Q: An arginine near the end of a helix stands out on this target, a bacterial four helix bundle protein. The binder is an antibody Fv.

The target sequence is: MEVRSYRDLMVWKKSMDLAAAVYRLTRQMPKQEEYRITSQMIRASTSVPANIAEGHGRGTRKDYANFVSIARGSLFELETFVLLVQHLKIAEDEQCVSILEQADEVSRMLTALRARLVPRT

The starting design is: VH: QVQLVQSGAEVKKPGSSVKVSCKASGYTYILDLIHWVRQAPGQGLEWMGEIWMDGDREDYNQRFKGRVTITADESTSTAYMELSSLRSEDTAVYYCARYNIDPTQTIDIWGQGTLVTVSS VL: DIVMTQTPLSLSVTPGQPASISCRSSQSLVSSDGFTSLHWYLQKPGQSPQLLIYEVSKRFSGVPDRFSGSGSGTDFTLKISRVEAEDVGVYYCMQDTHLPGTFGQGTKLEIK

Backbone model:
Amino acid sequence: MEVRSYRDLMVWKKSMDLAAAVYRLTRQMPKQEEYRITSQMIRASTSVPANIAEGHGRGTRKDYANFVSIARGSLFELETFVLLVQHLKIAEDEQCVSILEQADEVSRMLTALRARLVPRT
Amino acid sequence: QVQLVQSGAEVKKPGSSVKVSCKASGYTYILDLIHWVRQAPGQGLEWMGEIWMDGDREDYNQRFKGRVTITADESTSTAYMELSSLRSEDTAVYYCARYNIDPTQTIDIWGQGTLVTVSS
Amino acid sequence: DIVMTQTPLSLSVTPGQPASISCRSSQSLVSSDGFTSLHWYLQKPGQSPQLLIYEVSKRFSGVPDRFSGSGSGTDFTLKISRVEAEDVGVYYCMQDTHLPGTFGQGTKLEIK
């Protein structure tokens, strides 16, 4: 019997693309922000696919739902930082908008996934 | 590659019960469900119910008024649909289908169907 | 239950010509999380249904790009840009935003 890998999940793939986009954005930001905002942005964005993978690996719907919630929290943290660097004009508006759109897509996918994992009634 | 293989055709008398099996292969059960849909001859599709493949929870279309029971056996990767108090209008092809939670969030793979004929 | 109404119920199309099928729901199919769970299936003669389009407009794996879906809220459309002989069958729209999931009554597509 074959088991579906977390790497086959579209939400994981999209979250990996998001993390890559954030990394590319941080390369264009002022050097003095490297240890302040950029490290937090990279951490928040890479936490998303990491928590999706960990939740999948735990093997229960309850644990998976909990890790999906953690991943969504990381997305909101990332969104806040991207909005902040856009507001401060430290990063280019078009790249920030693109990243915010990717984050929103992943957030919607995680919300729908969690809704299916928790009991219905 | 996911496949759903159903049990063979059955002929039943009114008032009896039928239990159709659906065996999944090449399939992860933690993220997906099995749905049951029927199709009367020359008619459209009618959703009957669903179950998580580990048997955790099931939900039913109330139209069947408690006549349908859906179960799953995780150890054999097999789901079952039992319809009781059969009537002639229950003559239909009964499908099991995989509900794929990511990315489609709908039915995407169908079994071959099981013809159940109810005749007096 | 959500009623799904398809029009037309039957189509005869000359090969190579376009076809269009409408589906209307009795309530909005937009869920609280922003998804619209409206899907299209094809049942070819003698076969099980197969998924064509999910979430209004997304083509399922292996579905030719001549199939497209559109719409929002309560009104949805499946289009086939150039009908081929292998497209013969019955087309169903389906919603699963609301329980129970429900199908349209079907549209039979035939070749002239």

How should I read the results?

A: The structures and every effect on binding are computed predictions, not measurements. H: and L: mark the binder's heavy and light chains, each numbered sequentially, and target residues have no prefix. Each round is compared with the baseline, the best design so far. The starting design has no reliable placement on the target.

Q: Is it correct that H:D56T, H:D102S and L:L99H together outperform the start?

A: No, they are predicted to underperform. Two heavy-chain loop acids become small polar residues, and a CDR-L3 leucine becomes histidine. Neither design docks convincingly, so contacts cannot explain the drop.

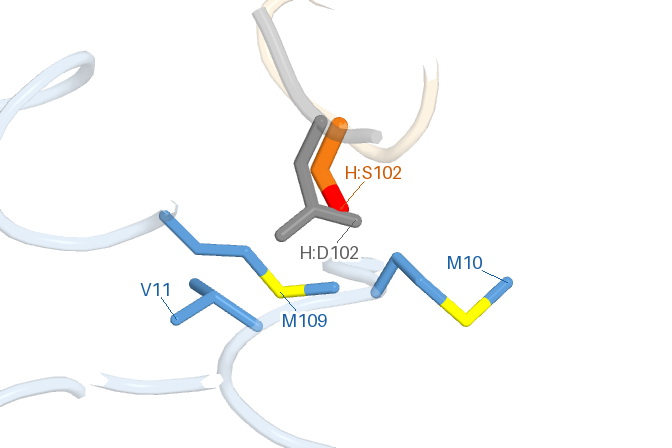
H:D102S near target M10, V11 and M109, with the old binder laid onto the new pose, the old side chain gray, the new orange and target residues blue. In every panel, a dashed line is a polar contact in that particular model; the description keeps to bonds found in a majority of the models.

Q: Which way does binding move with H:E50D?

A: Downward, in the prediction. This CDR-H2 acid keeps its charge but loses a methylene. Reach may matter, though the placement is too uncertain to tell.

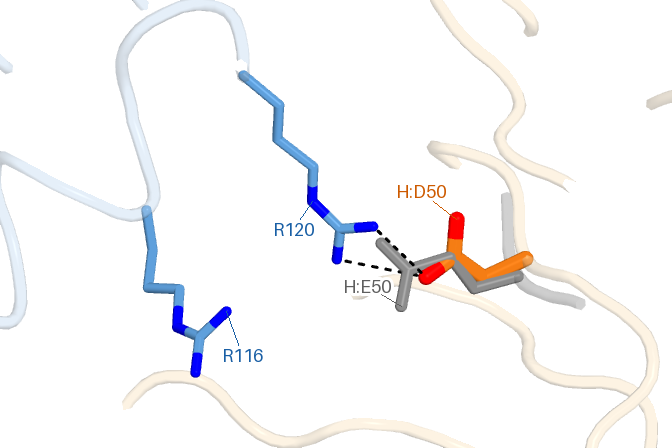
H:E50D with target R116 and R120.

Q: Are H:Y99V, H:D102Y and L:L99I together beneficial, detrimental or neutral?

A: Detrimental, as modelled. CDR-H3 loses one ring and gains another in place of an acid, while the CDR-L3 side chain branches differently. There are still no dependable contacts to interpret.

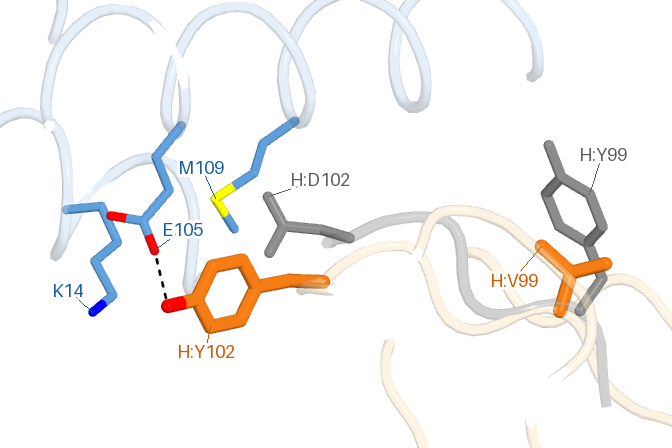
H:D102Y and H:Y99V near target K14, E105 and M109, with the old binder laid onto the new pose.

Q: Does H:D102V alone beat the baseline?

A: No, predicted binding is worse. That suggests aspartate suits this CDR-H3 position better than a hydrophobic branch, although no trustworthy pose shows why.

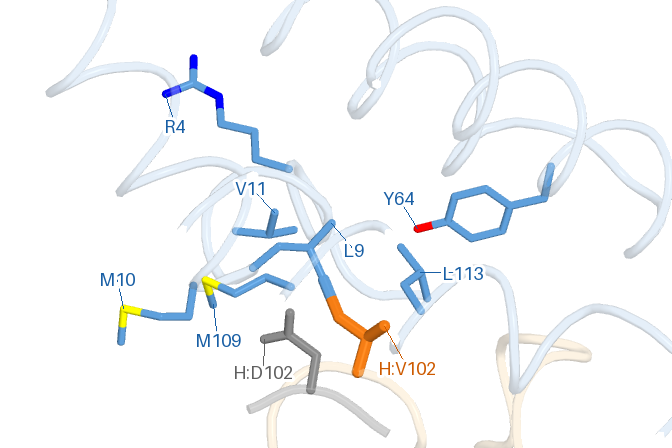
H:D102V with target residues including R4, L9 and Y64.

Q: What direction does binding take with H:Y99F, H:P103D and L:G101D?

A: Sharply upward, by prediction, and all three enter the baseline. A defined pose emerges. H:F99, lacking the tyrosine hydroxyl, rests against R116, and L:D101 in CDR-L3 forms a salt bridge with R120. H:D103 makes no consistent target contact. Added acids plausibly suit this arginine-rich surface, but no single substitution can take the credit.

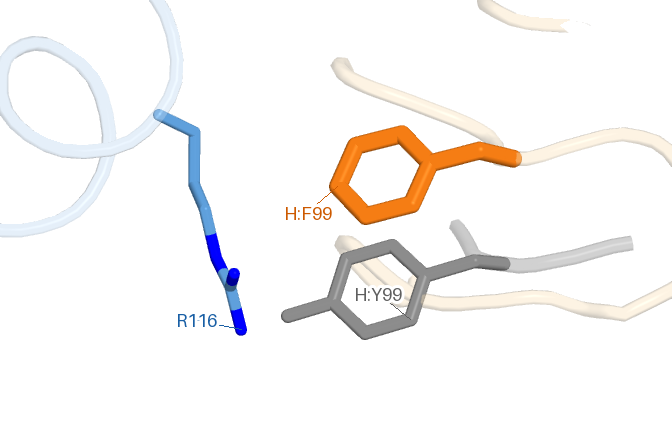
H:Y99F with target R116.

Q: Which label fits H:Y29L, H:D56L and H:R57Y?

A: Strongly detrimental to predicted binding, and the pose becomes uncertain. In the baseline, H:Y29 in CDR-H1 lies against R4 and H56, while in CDR-H2, H:D56 pairs with R61 and H:R57 touches P119. Losing the ring or the charge pair could each contribute.

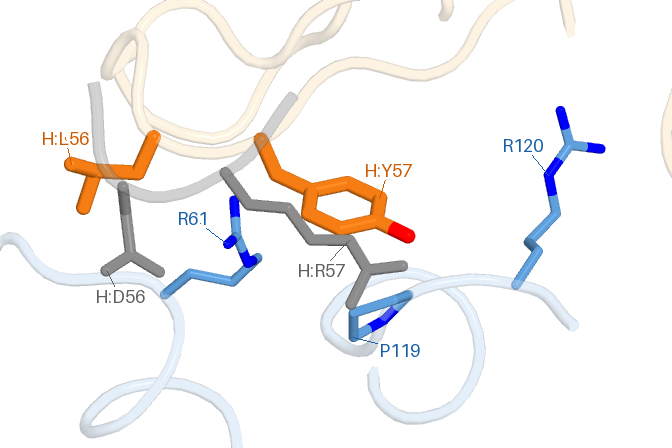
H:R57Y and H:D56L with target R61, P119 and R120.

Q: Is it fair to say H:L31D, H:R57L and H:R98S outperform the baseline?

A: No, they are expected to underperform, and the pose shifts. H:L31 gives up T60, R61 and Y64, and the aspartate hydrogen bonds to H56 instead. H:L57 spreads across L117, V118 and P119, and H:S98 removes a positive charge near R4. Contacts form at R116, but H:Y29 and H:D32 lose R4, so the losses may outweigh the gains.

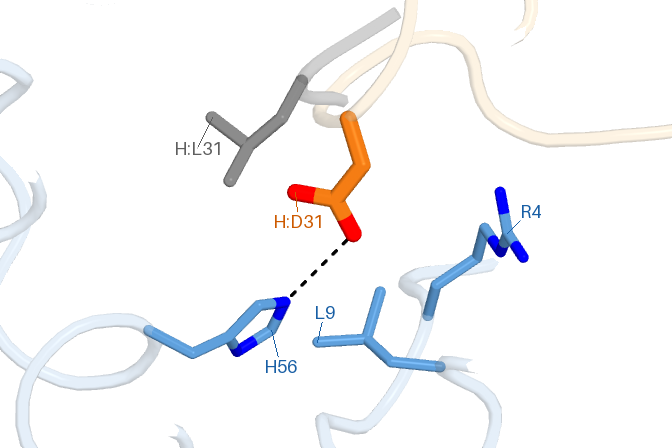
H:L31D near target R4, L9 and H56, with the old binder laid onto the new pose.

Q: Where does binding go with H:D32R, H:E50M and H:R98P?

A: Steeply downward, as computed, leaving no reliable pose. The acids that bridge to R4 and R120 both disappear. Although H:R98P removes one like charge near R4, H:D32R introduces another, and proline may also strain the base of CDR-H3.

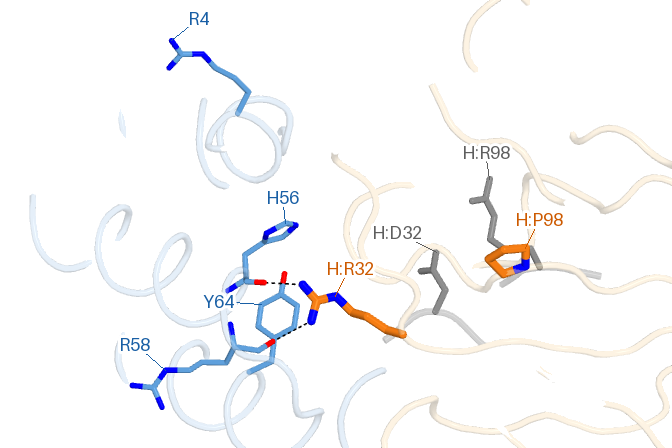
H:D32R and H:R98P with target R4, H56, R58 and Y64.

Q: How would you label H:Q105S?

A: Detrimental, in the prediction. This CDR-H3 glutamine lies against R116 and hydrogen bonds to it through its backbone. Serine still touches and bonds to R116, but H:F99, L:S37 and L:D96 lose contacts there. The longer side chain may help hold that arginine among its partners.

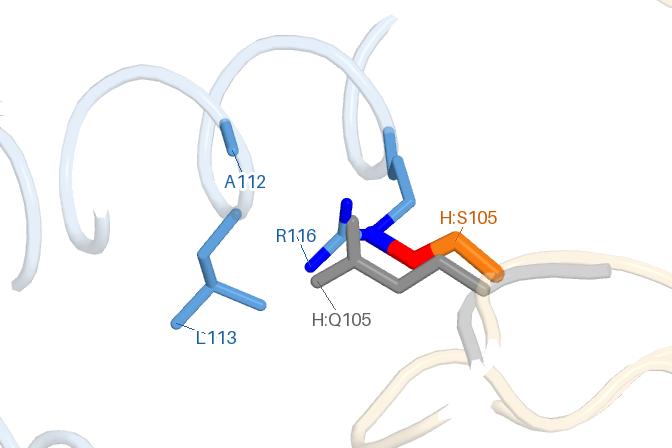
H:Q105S with target A112, L113 and R116.

Q: Do H:Y29E, H:F99Y and L:F35N improve on the baseline?

A: No, predicted binding is far worse, and the docking turns doubtful. All three alter aromatic contacts: H:Y29 with R4 and H56, H:F99 with R116, and L:F35 in CDR-L1 with A112. More polar replacements may pack poorly, though their effects cannot be separated.

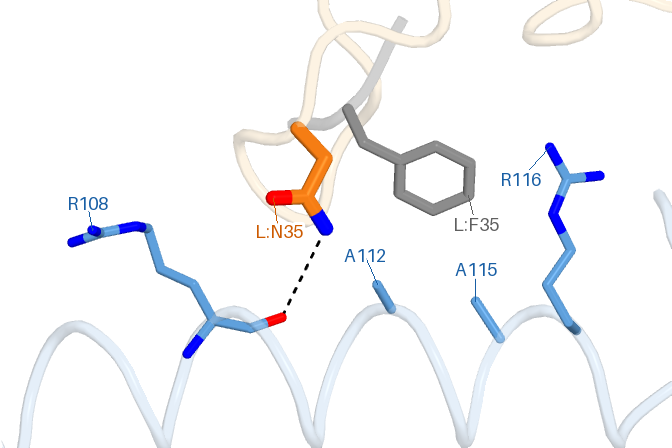
L:F35N with target R108, A112, A115 and R116.

Q: In which direction, if any, does L:L99Y move binding?

A: Far downward, as modelled. The leucine sits against R120, whereas the tyrosine variant has no dependable placement. The larger ring may not fit beside that arginine.

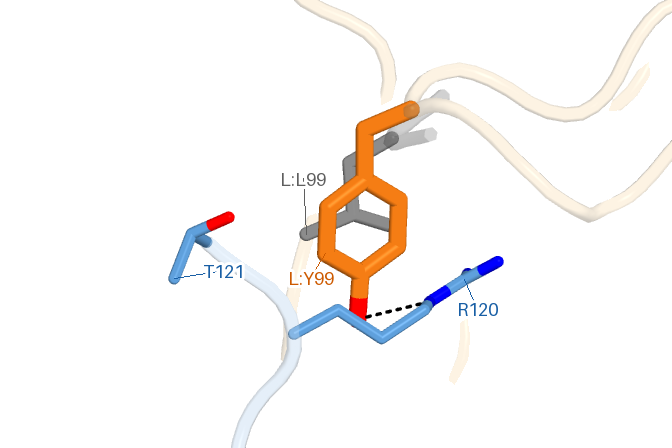
L:L99Y with target R120 and T121.

Q: Is H:L33E beneficial, detrimental or neutral?

A: Beneficial, by prediction, and it joins the baseline. This CDR-H1 leucine has no lasting target contact, while glutamate lies along R61 and forms a salt bridge, a likely source of the gain. H:L31 adds a backbone hydrogen bond to R61, and H:W52 meets V118 and P119. In exchange, H:D56 loses its bridge to R61, and H:G26 its backbone bond to E2.

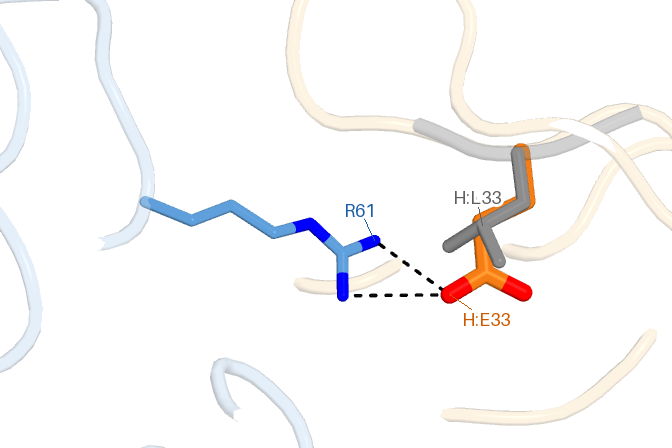
H:L33E with target R61.

Q: Is it correct that H:E50Q, H:I101F and H:Q105D outperform this baseline?

A: No, they are predicted to fall far short, with no settled pose. H:E50Q neutralizes a partner of R120. In CDR-H3, H:I101F adds bulk where isoleucine fits against L113, R116 and L117, and H:Q105D shortens a side chain lining R116. Any of these could be responsible.

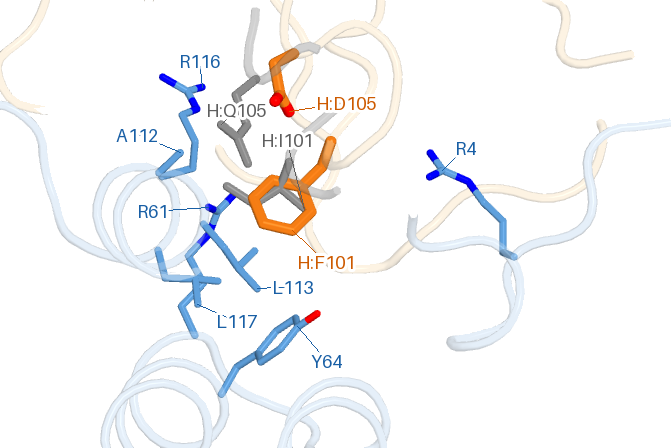
H:I101F and H:Q105D with target residues including L113, R116 and L117.

Q: Does H:L31Y send binding up or down?

A: Neither. Predicted binding is about the same, so leucine stays. Tyrosine keeps the contacts with G59, T60, R61 and Y64 and adds hydrogen bonds to the backbone of H56 and G59. Lost packing elsewhere, of H:D102 against R4 and H:Q105 against R116, may offset them.

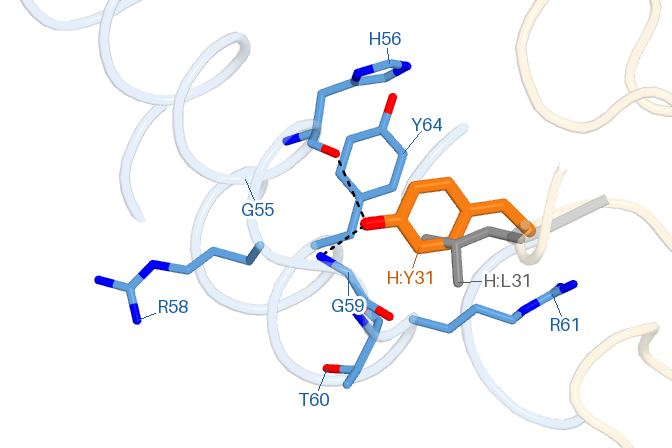
H:L31Y with target residues including H56, G59, T60 and R61.

Q: What label does H:I101T get?

A: Detrimental, as computed. Isoleucine nestles against L113, R116 and L117, while the smaller, polar threonine only grazes them. This patch appears to need a fuller hydrophobic side chain.

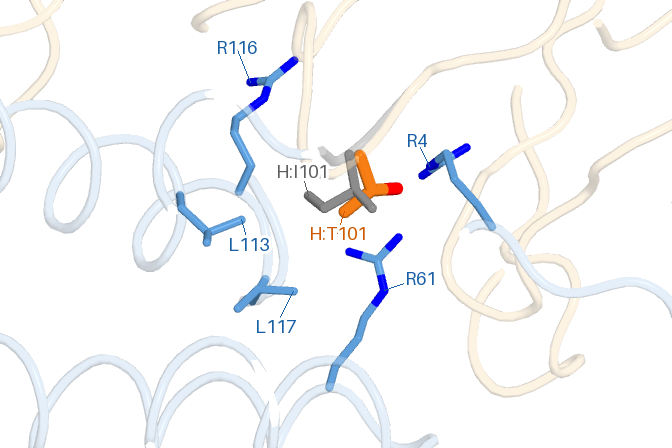
H:I101T with target R4, R61, L113, R116 and L117.

Q: Do H:F99V, L:F35L and L:H98F outperform the baseline?

A: Yes, predicted binding improves, and all three are kept. H:V99 still touches R116, L:L35 still covers T111 and A112, and neither L:H98 nor L:F98 steadily contacts the target. R116 gains a salt bridge from H:E33 and a hydrogen bond from H:H35, though H:I101 loses L113. Smaller side chains may let R116 settle among polar partners, but no substitution is isolated, and H:V99 also appears in an earlier losing combination.

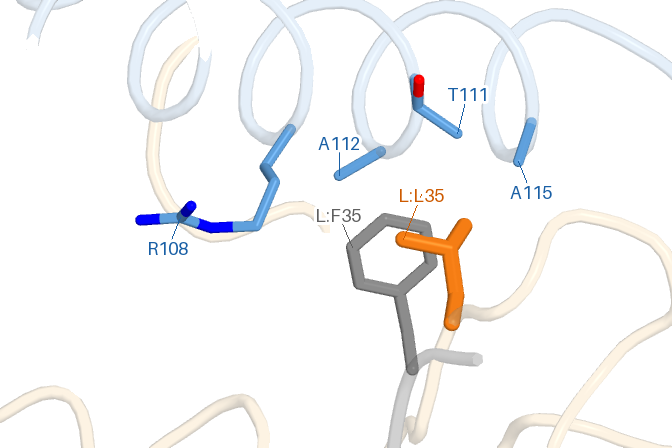
L:F35L with target R108, T111, A112 and A115.

Q: Which design is best overall?

A: The one carrying H:L33E, H:Y99V, H:P103D, L:F35L, L:H98F and L:G101D. It has a confidently modelled interface and is predicted to bind far better than the start.

Its sequence is: VH: QVQLVQSGAEVKKPGSSVKVSCKASGYTYILDEIHWVRQAPGQGLEWMGEIWMDGDREDYNQRFKGRVTITADESTSTAYMELSSLRSEDTAVYYCARVNIDDTQTIDIWGQGTLVTVSS VL: DIVMTQTPLSLSVTPGQPASISCRSSQSLVSSDGLTSLHWYLQKPGQSPQLLIYEVSKRFSGVPDRFSGSGSGTDFTLKISRVEAEDVGVYYCMQDTFLPDTFGQGTKLEIK

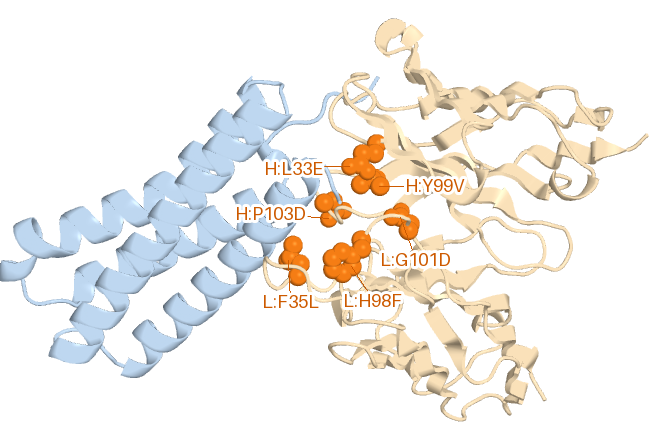
The whole final complex, with the target pale blue, the binder pale orange and side chains that differ from the start as orange spheres.

Q: What does this target want from a binder?

A: The predictions favor acids placed to meet its arginines: H:D32 and H:D102 at R4, H:E33 at R61 and R116, L:D96 at R116, and H:E50 and L:D101 at R120. Hydrogen bonds from H:H35 and the backbone of H:Q105 further surround R116.

They also favor moderately sized aliphatic side chains, with H:V99 and H:I101 around R116, L:L35 on T111 and A112, and L:L99 beside R120. Rings fit at H:Y29, against R4 and H56, and at H:W52, against R61, V118 and P119, while H:L31 tolerates tyrosine without gain.

The single substitutions argue against shortening H:E50 or H:Q105, swapping H:D102 for valine, making H:I101 small and polar, or enlarging L:L99 to tyrosine. Extra acids or hydrogen bonds do not guarantee better predicted binding, so weigh each against the contacts it displaces.